The target was a DUF2750 domain-containing protein from an unclassified Hymenobacter, and the sequence used may represent just one domain of it.

Target sequence: MNTHKLQNILNLPAQERYGYFIRKAVDFEAVWLVKDKEGVVMLGDDSGSQCLPVWPEKAFAEQHITGDWESYLVEEMRLEDFLDWLEELQEERIHIAAFPKEDLQGVVVEAQEMKSHLLHELEQYE

The binder was a nanobody (VHH) of 126 residues, numbered here sequentially along the chain rather than by an antibody scheme.

Starting binder sequence: QVQLQESGGGLVMTGGSLRLSCAVSGRSLSFYEVAWFRQAPGKEREFVSGMRLGGRRTYSADSVKDRFTISRDKTKNTVYLQMNSLKPEDTAVYYCAATSSYSEDDELYEDELDYWGQGTQVTVSS

Co-folded model of the target and the binder:
Amino acid sequence: MNTHKLQNILNLPAQERYGYFIRKAVDFEAVWLVKDKEGVVMLGDDSGSQCLPVWPEKAFAEQHITGDWESYLVEEMRLEDFLDWLEELQEERIHIAAFPKEDLQGVVVEAQEMKSHLLHELEQYE
Amino acid sequence: QVQLQESGGGLVMTGGSLRLSCAVSGRSLSFYEVAWFRQAPGKEREFVSGMRLGGRRTYSADSVKDRFTISRDKTKNTVYLQMNSLKPEDTAVYYCAATSSYSEDDELYEDELDYWGQGTQVTVSS
């Protein structure tokens, strides 16, 4: 991905990055995560709840491999596995932070809600 | 700290069935990929069956895939291996293992697993 395209997408408002995430996750049939030695990295929210950050492409997740996160790794997850995992994340009351930027700002949705959006997008290709 | 404890091994006649259990303590199964490995005397430990994050996608080694089924019960935080049509070649110590990382490959390799149980002996007699 060239640097100008990457920067243009990062400059989108959070709601537009959410739409981009949904379309690209379906198009690439994958999502990207960040992990450490203890597993997939979670973010805390203001209420003390946990959120799972996800990115549509490797390059966007790699933007976060700096500072406190420099020892972390990016991990690709197949969309079909992610869809199954969203049901479990809902049961665990883990929300999804879609396509956060370096300041970790982004749309946060319930896991089941994101699953519904992804399935709806998949239907658009019928 | 996550701990794994296998049970359910024993002596069984050729053609018989056993169900192994792997009790997971410390954290919910929702965050782990879990696999069964086995080690026969004088042989290297080998992959038997695994379950991906999300709990729906499974993969088993060719030698067992139509006889063994991996499953789980999240309310008991326990993974199972149902072994049917047992053969003397299935005689081994069976190990439960887990990783908090997602694997793209169908097969999980021994060096990818972070946590291991103590093992349970399965002996299949003629």

The site on the target comprised an acidic helical stretch from E80 to E92, which included the aromatic W85, together with strand residues L33 to K35 and E75 to R78 and nearby loop residues such as E38, V40, M42 and I94. All structures and binding effects described here came from computational prediction, and none from laboratory measurement. Each candidate carried one swap and was compared with the reference, the best design up to that point.

## Candidate 1: F31W

For F31W, in CDR1, the predicted affinity showed no real departure from the reference. The binder's F31 had rested against target M42 and E92. Tryptophan kept M42 and exchanged E92 for W85, L89 and I94. These hydrophobic neighbours would seem to suit an indole ring, but the new contacts brought no evident advantage, and F31 was retained.

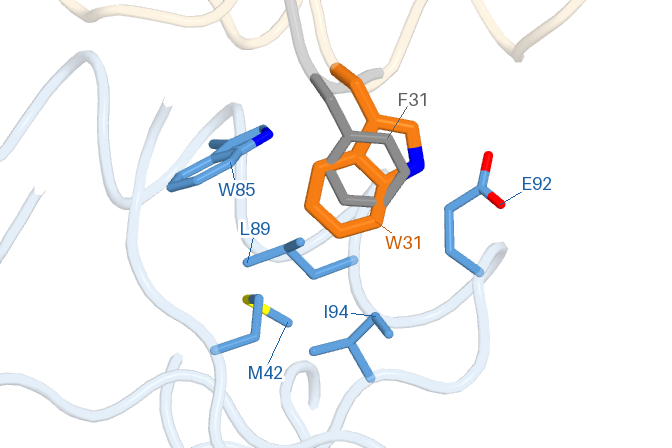
F31W beside target M42, W85, L89, E92 and I94, with the old side chain in gray, the new one in orange and target residues in blue. These views use one predicted model apiece and draw its polar contacts as dashes; the text goes by what most predictions agree on, which may be fewer bonds.

## Candidate 2: Y102D

Under Y102D, in CDR3, predicted binding was preserved. The tyrosine had lain against target E75, E76, M77 and D81, hydrogen bonding to D81 and the backbone of R78. Aspartate lost those bonds and brought its charge near D81, but it still touched M77 and D81, and its backbone bonded to E75. Binder R52 and R57 also gained contacts with target D81 and R78, respectively, which may have offset the losses. The swap was not kept.

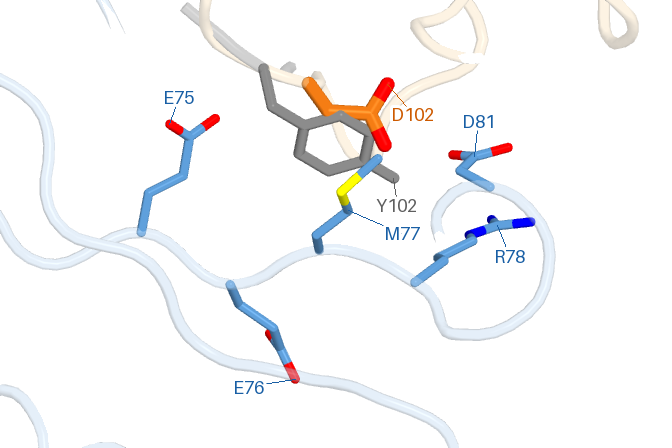
Y102D with target E75, E76, M77, R78 and D81.

## Candidate 3: D106E

The binder was altered in CDR3 by D106E, and its modelled grip stayed much as it was. The aspartate had only grazed target R78, and the longer glutamate found no stable partner. Little contact was apparently at stake in this design, and D106 remained.

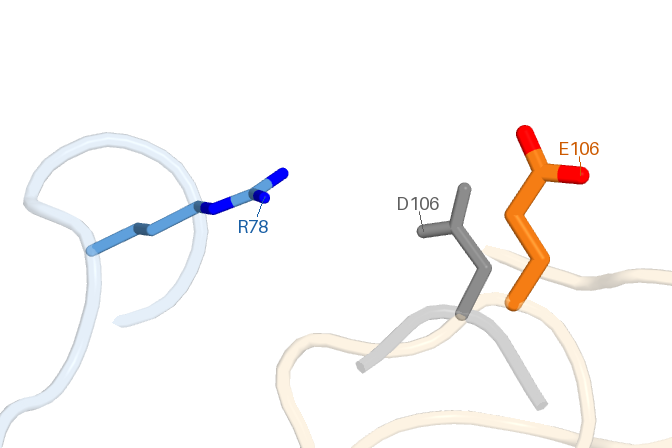
D106E near target R78.

## Candidate 4: E104A

With E104A, in CDR3, the binder was predicted to grip the target better. The glutamate had pressed against target E76, placing like charges together. Alanine removed that contact while keeping the backbone hydrogen bond to target R78, so relief of repulsion was a likely explanation. Elsewhere, binder G54 and S100 gained backbone bonds to target E88 and V40, and binder R57 settled against R78, although S101 lost its bond to target K35. This candidate became the reference.

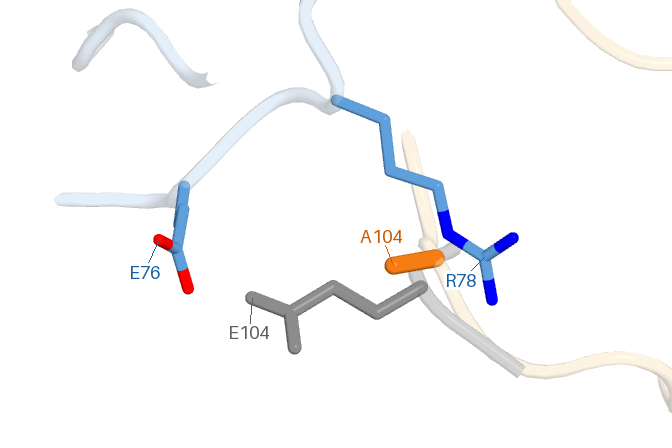
E104A with target E76 and R78.

## Candidate 5: Y32L

With Y32L, in CDR1, the binder was expected to hold the target more avidly. Neither tyrosine nor leucine made a lasting contact with the target, and the only changes elsewhere were losses, including the bond from binder S100 to the backbone of target E38. The contacts therefore did not explain the gain, though an effect on loop shape was possible. Y32L was carried forward alongside E104A.

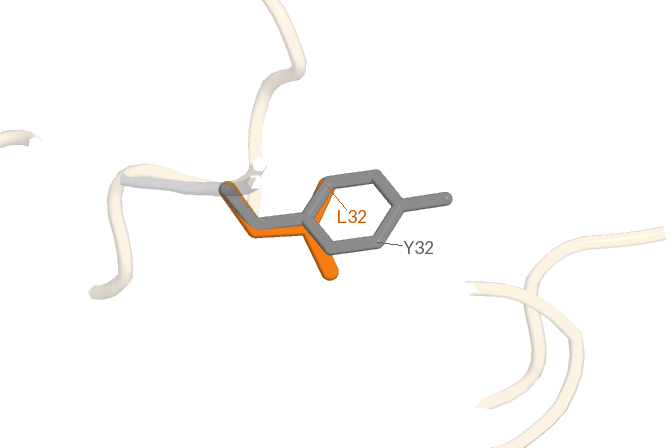
Y32L, with no target residue close enough to be drawn.

## Candidate 6: S100G

The computed verdict on S100G, in CDR3, was that binding held steady. The serine had only brushed the target loop at E38, G39 and V40. Glycine made a backbone-to-backbone hydrogen bond with V40, and binder R27 bonded to the backbone of E38. The serine side chain thus appeared dispensable, but its removal offered no clear gain, and the reference stood.

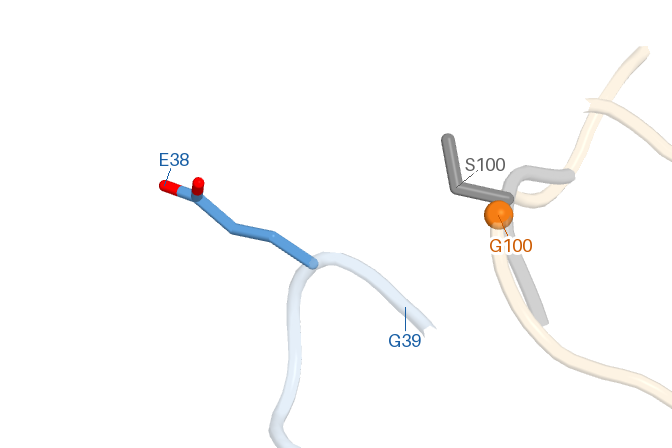
S100G beside target E38 and G39.

## Candidate 7: S30T

For S30T, in CDR1, the predicted affinity stayed level with the reference. The serine had bonded through its backbone to target W85, and had both touched and hydrogen bonded to target E92. Threonine kept all of this and also reached E88. Its hydroxyl presumably served the carboxylate as serine's had, with room for the extra methyl group. S30 was left in place.

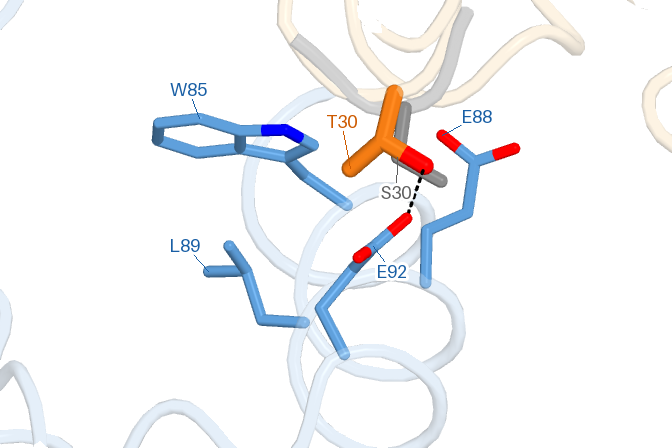
S30T with target W85, E88, L89 and E92.

## Candidate 8: G54L

Under G54L, in CDR2, predicted binding was impaired. The glycine had lightly touched target D81, D84, W85 and E88, and leucine pressed against the first three. Meanwhile, binder L53 lost target M77, and binder R57 lost both its contact with R78 and its salt bridge to E80. A bulky, nonpolar side chain facing this largely acidic helix probably displaced the loop. The swap was rejected.

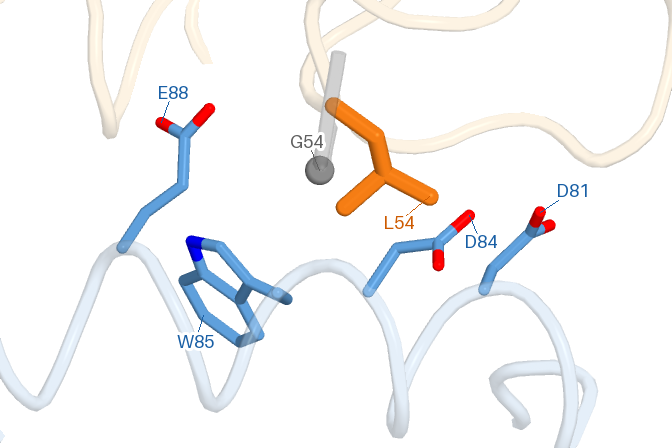
G54L facing target D81, D84, W85 and E88.

## Candidate 9: D106S

The swap D106S, in CDR3, loosened the binder's modelled grip. In the current reference, D106 formed a salt bridge with target R78, whereas serine made no persistent contact. The loss of that charge pair was the simplest explanation. Glutamate had been tolerated here, but it had kept the charge and was tried in a design where D106 hardly reached R78. The aspartate stayed.

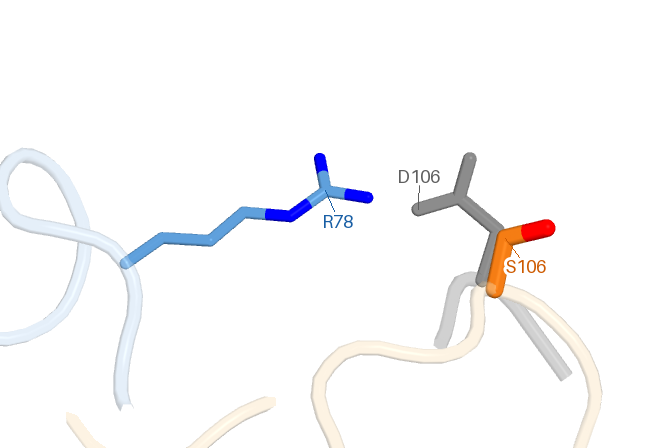
D106S near target R78.

## Candidate 10: S28T

With S28T, in CDR1, the binder was predicted to grip less well. Both serine and threonine hydrogen bonded to target E92, so the local contact did not account for the decline. Binder R27 gained a salt bridge to target E38, while binder L53 and R57 lost touch with M77 and R78. The branched side chain may have shifted how the binder sat, and it was not adopted.

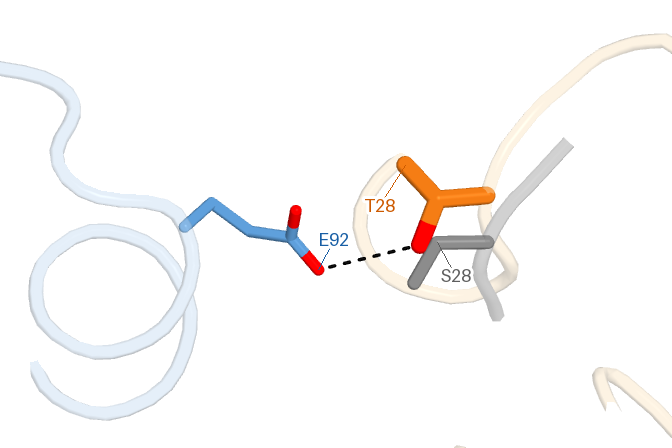
S28T with target E92.

## Candidate 11: S28D

With S28D, at the same CDR1 position, the binder was expected to hold the target far less avidly. Serine's hydrogen bond to target E92 gave way to a close approach between carboxylates, and binder F31 also lost its contact with E92. Replacing a hydrogen bond donor with a repelling charge plausibly explained why the decline exceeded that with threonine. The reference was unchanged.

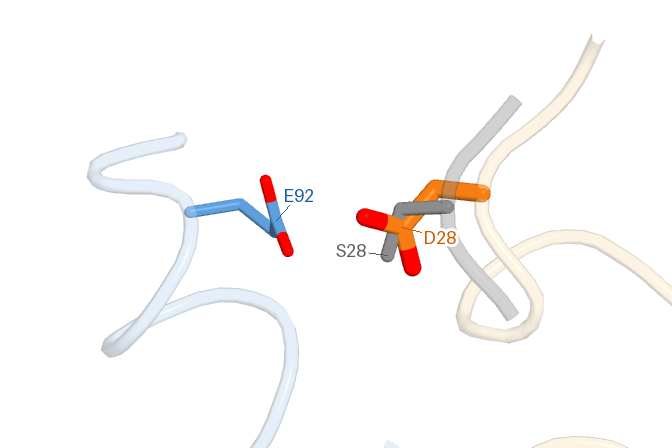
S28D with target E92.

## Candidate 12: S30I

The computed verdict on S30I, in CDR1, was that binding worsened greatly. Isoleucine kept the backbone bond to target W85 and lay against E88 and E92, but had no hydroxyl to bond with E92. Binder S28 and F31 lost their hold on E92 as well. Since the similarly branched threonine had been tolerated, the missing hydroxyl and added nonpolar bulk were the likely causes. The swap was discarded.

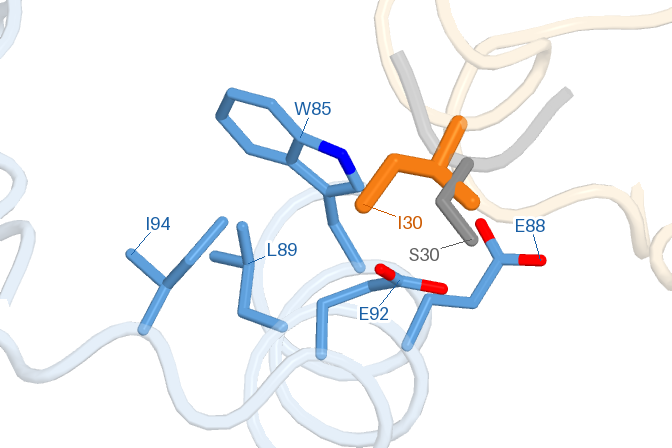
S30I among target W85, E88, L89, E92 and I94.

## Candidate 13: G54Y

For G54Y, in CDR2, the predicted affinity fell far below the reference. Where glycine had skimmed the target helix, tyrosine rested against W85 alone. As with leucine, binder L53 lost M77, and binder R57 lost R78 and the E80 salt bridge. The larger penalty with the larger residue suggested that there was little room here, and G54 was kept.

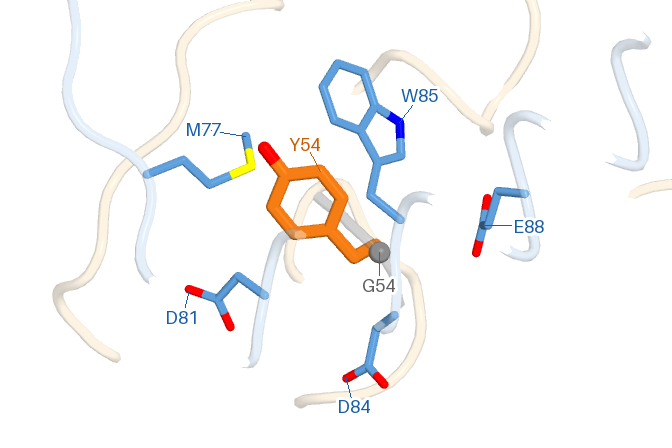
G54Y with target M77, D81, D84, W85 and E88.

## Candidate 14: S30Y

Under S30Y, in CDR1, predicted binding was severely impaired. Tyrosine retained the backbone bond to target W85 and touched E88 and E92, but hydrogen bonded to E91 in place of E92. Binder S28 and F31 again lost contact with E92. A hydroxyl evidently was not enough when carried at the end of a long aromatic side chain. The candidate was set aside.

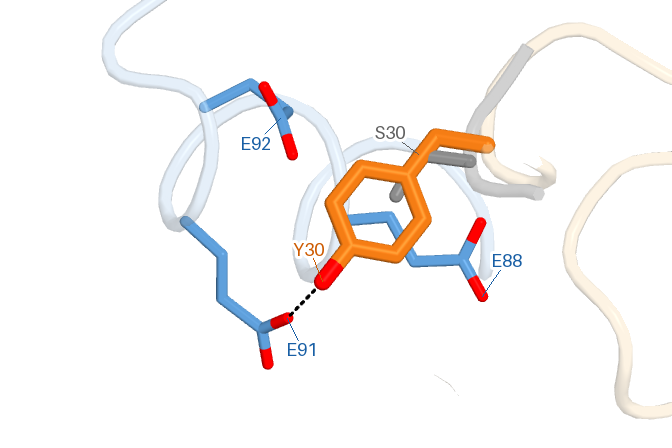
S30Y with target E88, E91 and E92.

## Candidate 15: Y102W

The swap Y102W, in CDR3, tightened the binder's modelled grip. Tyrosine had touched target M77 and D81 and hydrogen bonded to D81 and the R78 backbone. Tryptophan gave up those bonds, lay against L33, K35, V40, E75 and M77, and bonded to the backbone of E76. Binder F31 also gained target W85.

The indole probably benefited from covering nonpolar surface on the strands and adjoining loop, which neither tyrosine nor aspartate had covered as widely. Binder L53 lost M77 here too, so that loss alone was unlikely to explain the earlier declines. This candidate became the reference.

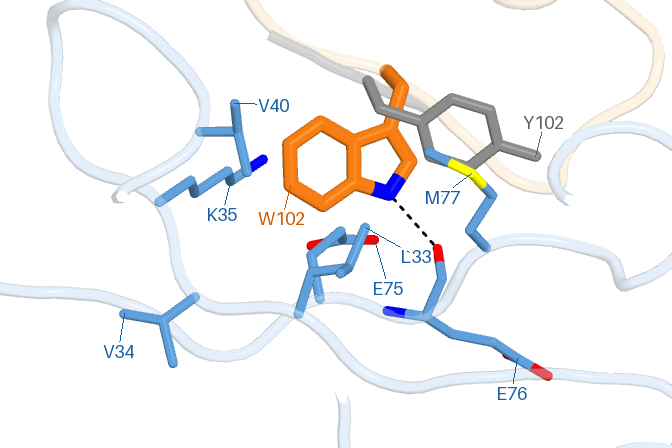
Y102W with target L33, V34, K35, V40, E75, E76 and M77.

## Candidate 16: L53H

With L53H, in CDR2, the binder was predicted to grip the target less well. Leucine had rested on target W85, and histidine touched both W85 and M77. The wider contact did not help, perhaps because a polar imidazole suited these hydrophobic partners less than leucine did. L53 was retained.

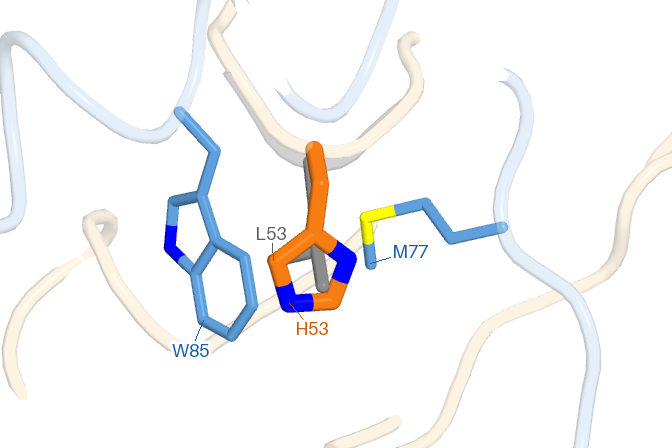
L53H with target M77 and W85.

## Candidate 17: S28N

With S28N, in CDR1, the binder was expected to bind less avidly. Asparagine preserved serine's hydrogen bond to target E92. Farther away, binder R52 formed a salt bridge with target D81 but approached the like-charged R78, with which binder R57 lost contact. These mixed changes gave no clear explanation, although, as with threonine, keeping the E92 bond was not sufficient. The serine stayed.

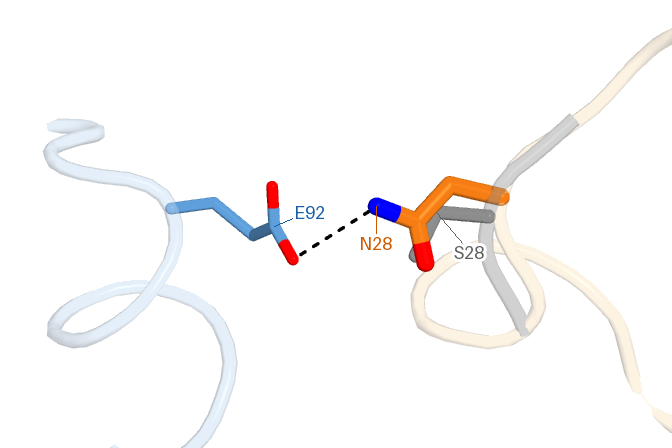
S28N with target E92.

## Candidate 18: S30G

The computed verdict on S30G, in CDR1, was that binding worsened. Glycine kept the backbone bond to target W85 but lost both the hydrogen bond and the side-chain contact with E92. With no other contacts changed, this suggested that the serine side chain itself contributed and that small size alone was not enough. The swap was not kept.

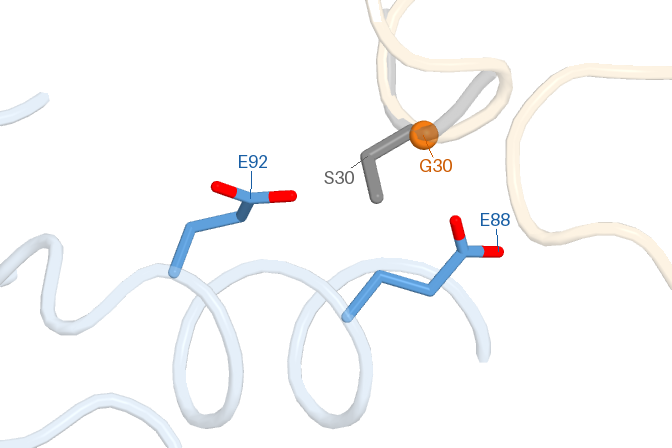
S30G near target E88 and E92.

## The final design

The best design was candidate 15, which carried Y32L/Y102W/E104A. It was predicted to bind far better than the starting nanobody, and its interface was modelled with confidence.

Final binder sequence: QVQLQESGGGLVMTGGSLRLSCAVSGRSLSFLEVAWFRQAPGKEREFVSGMRLGGRRTYSADSVKDRFTISRDKTKNTVYLQMNSLKPEDTAVYYCAATSSWSADDELYEDELDYWGQGTQVTVSS

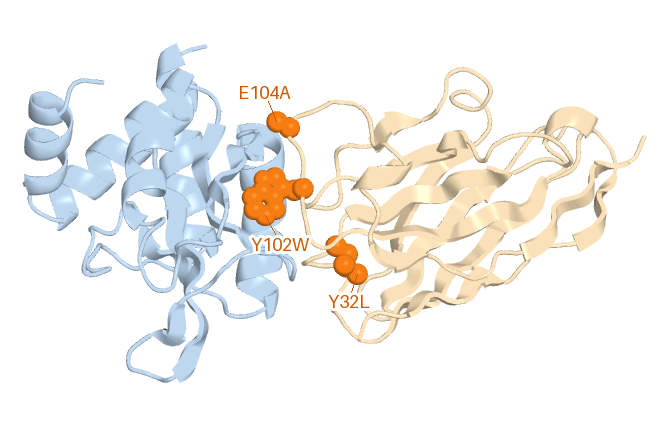
The whole final complex, with the target in pale blue, the binder in pale orange and the side chains that differ from the start as orange spheres.

Along the target's acidic helix, the predictions favored small hydroxyl side chains facing E92: serine at binder position 28, and serine or threonine at 30. They also favored glycine at 54 and leucine over histidine at 53, against target W85, while either phenylalanine or tryptophan served at 31. Binder R57, R72 and K74 formed salt bridges to the helix at D81, E88 and E91, although these basic residues were never varied.

On the strand side, the predictions favored tryptophan at binder position 102 to cover target L33, V40 and M77, alanine rather than glutamate at 104, near target E76, and an acidic residue at 106, near target R78. Leucine was preferred to tyrosine at 32 for reasons the contacts did not reveal. The changes to avoid were bulk at 30 or 54, loss of the hydroxyl at 30 or the charge at 106, and any of the tested replacements for S28, above all a negative charge beside target E92.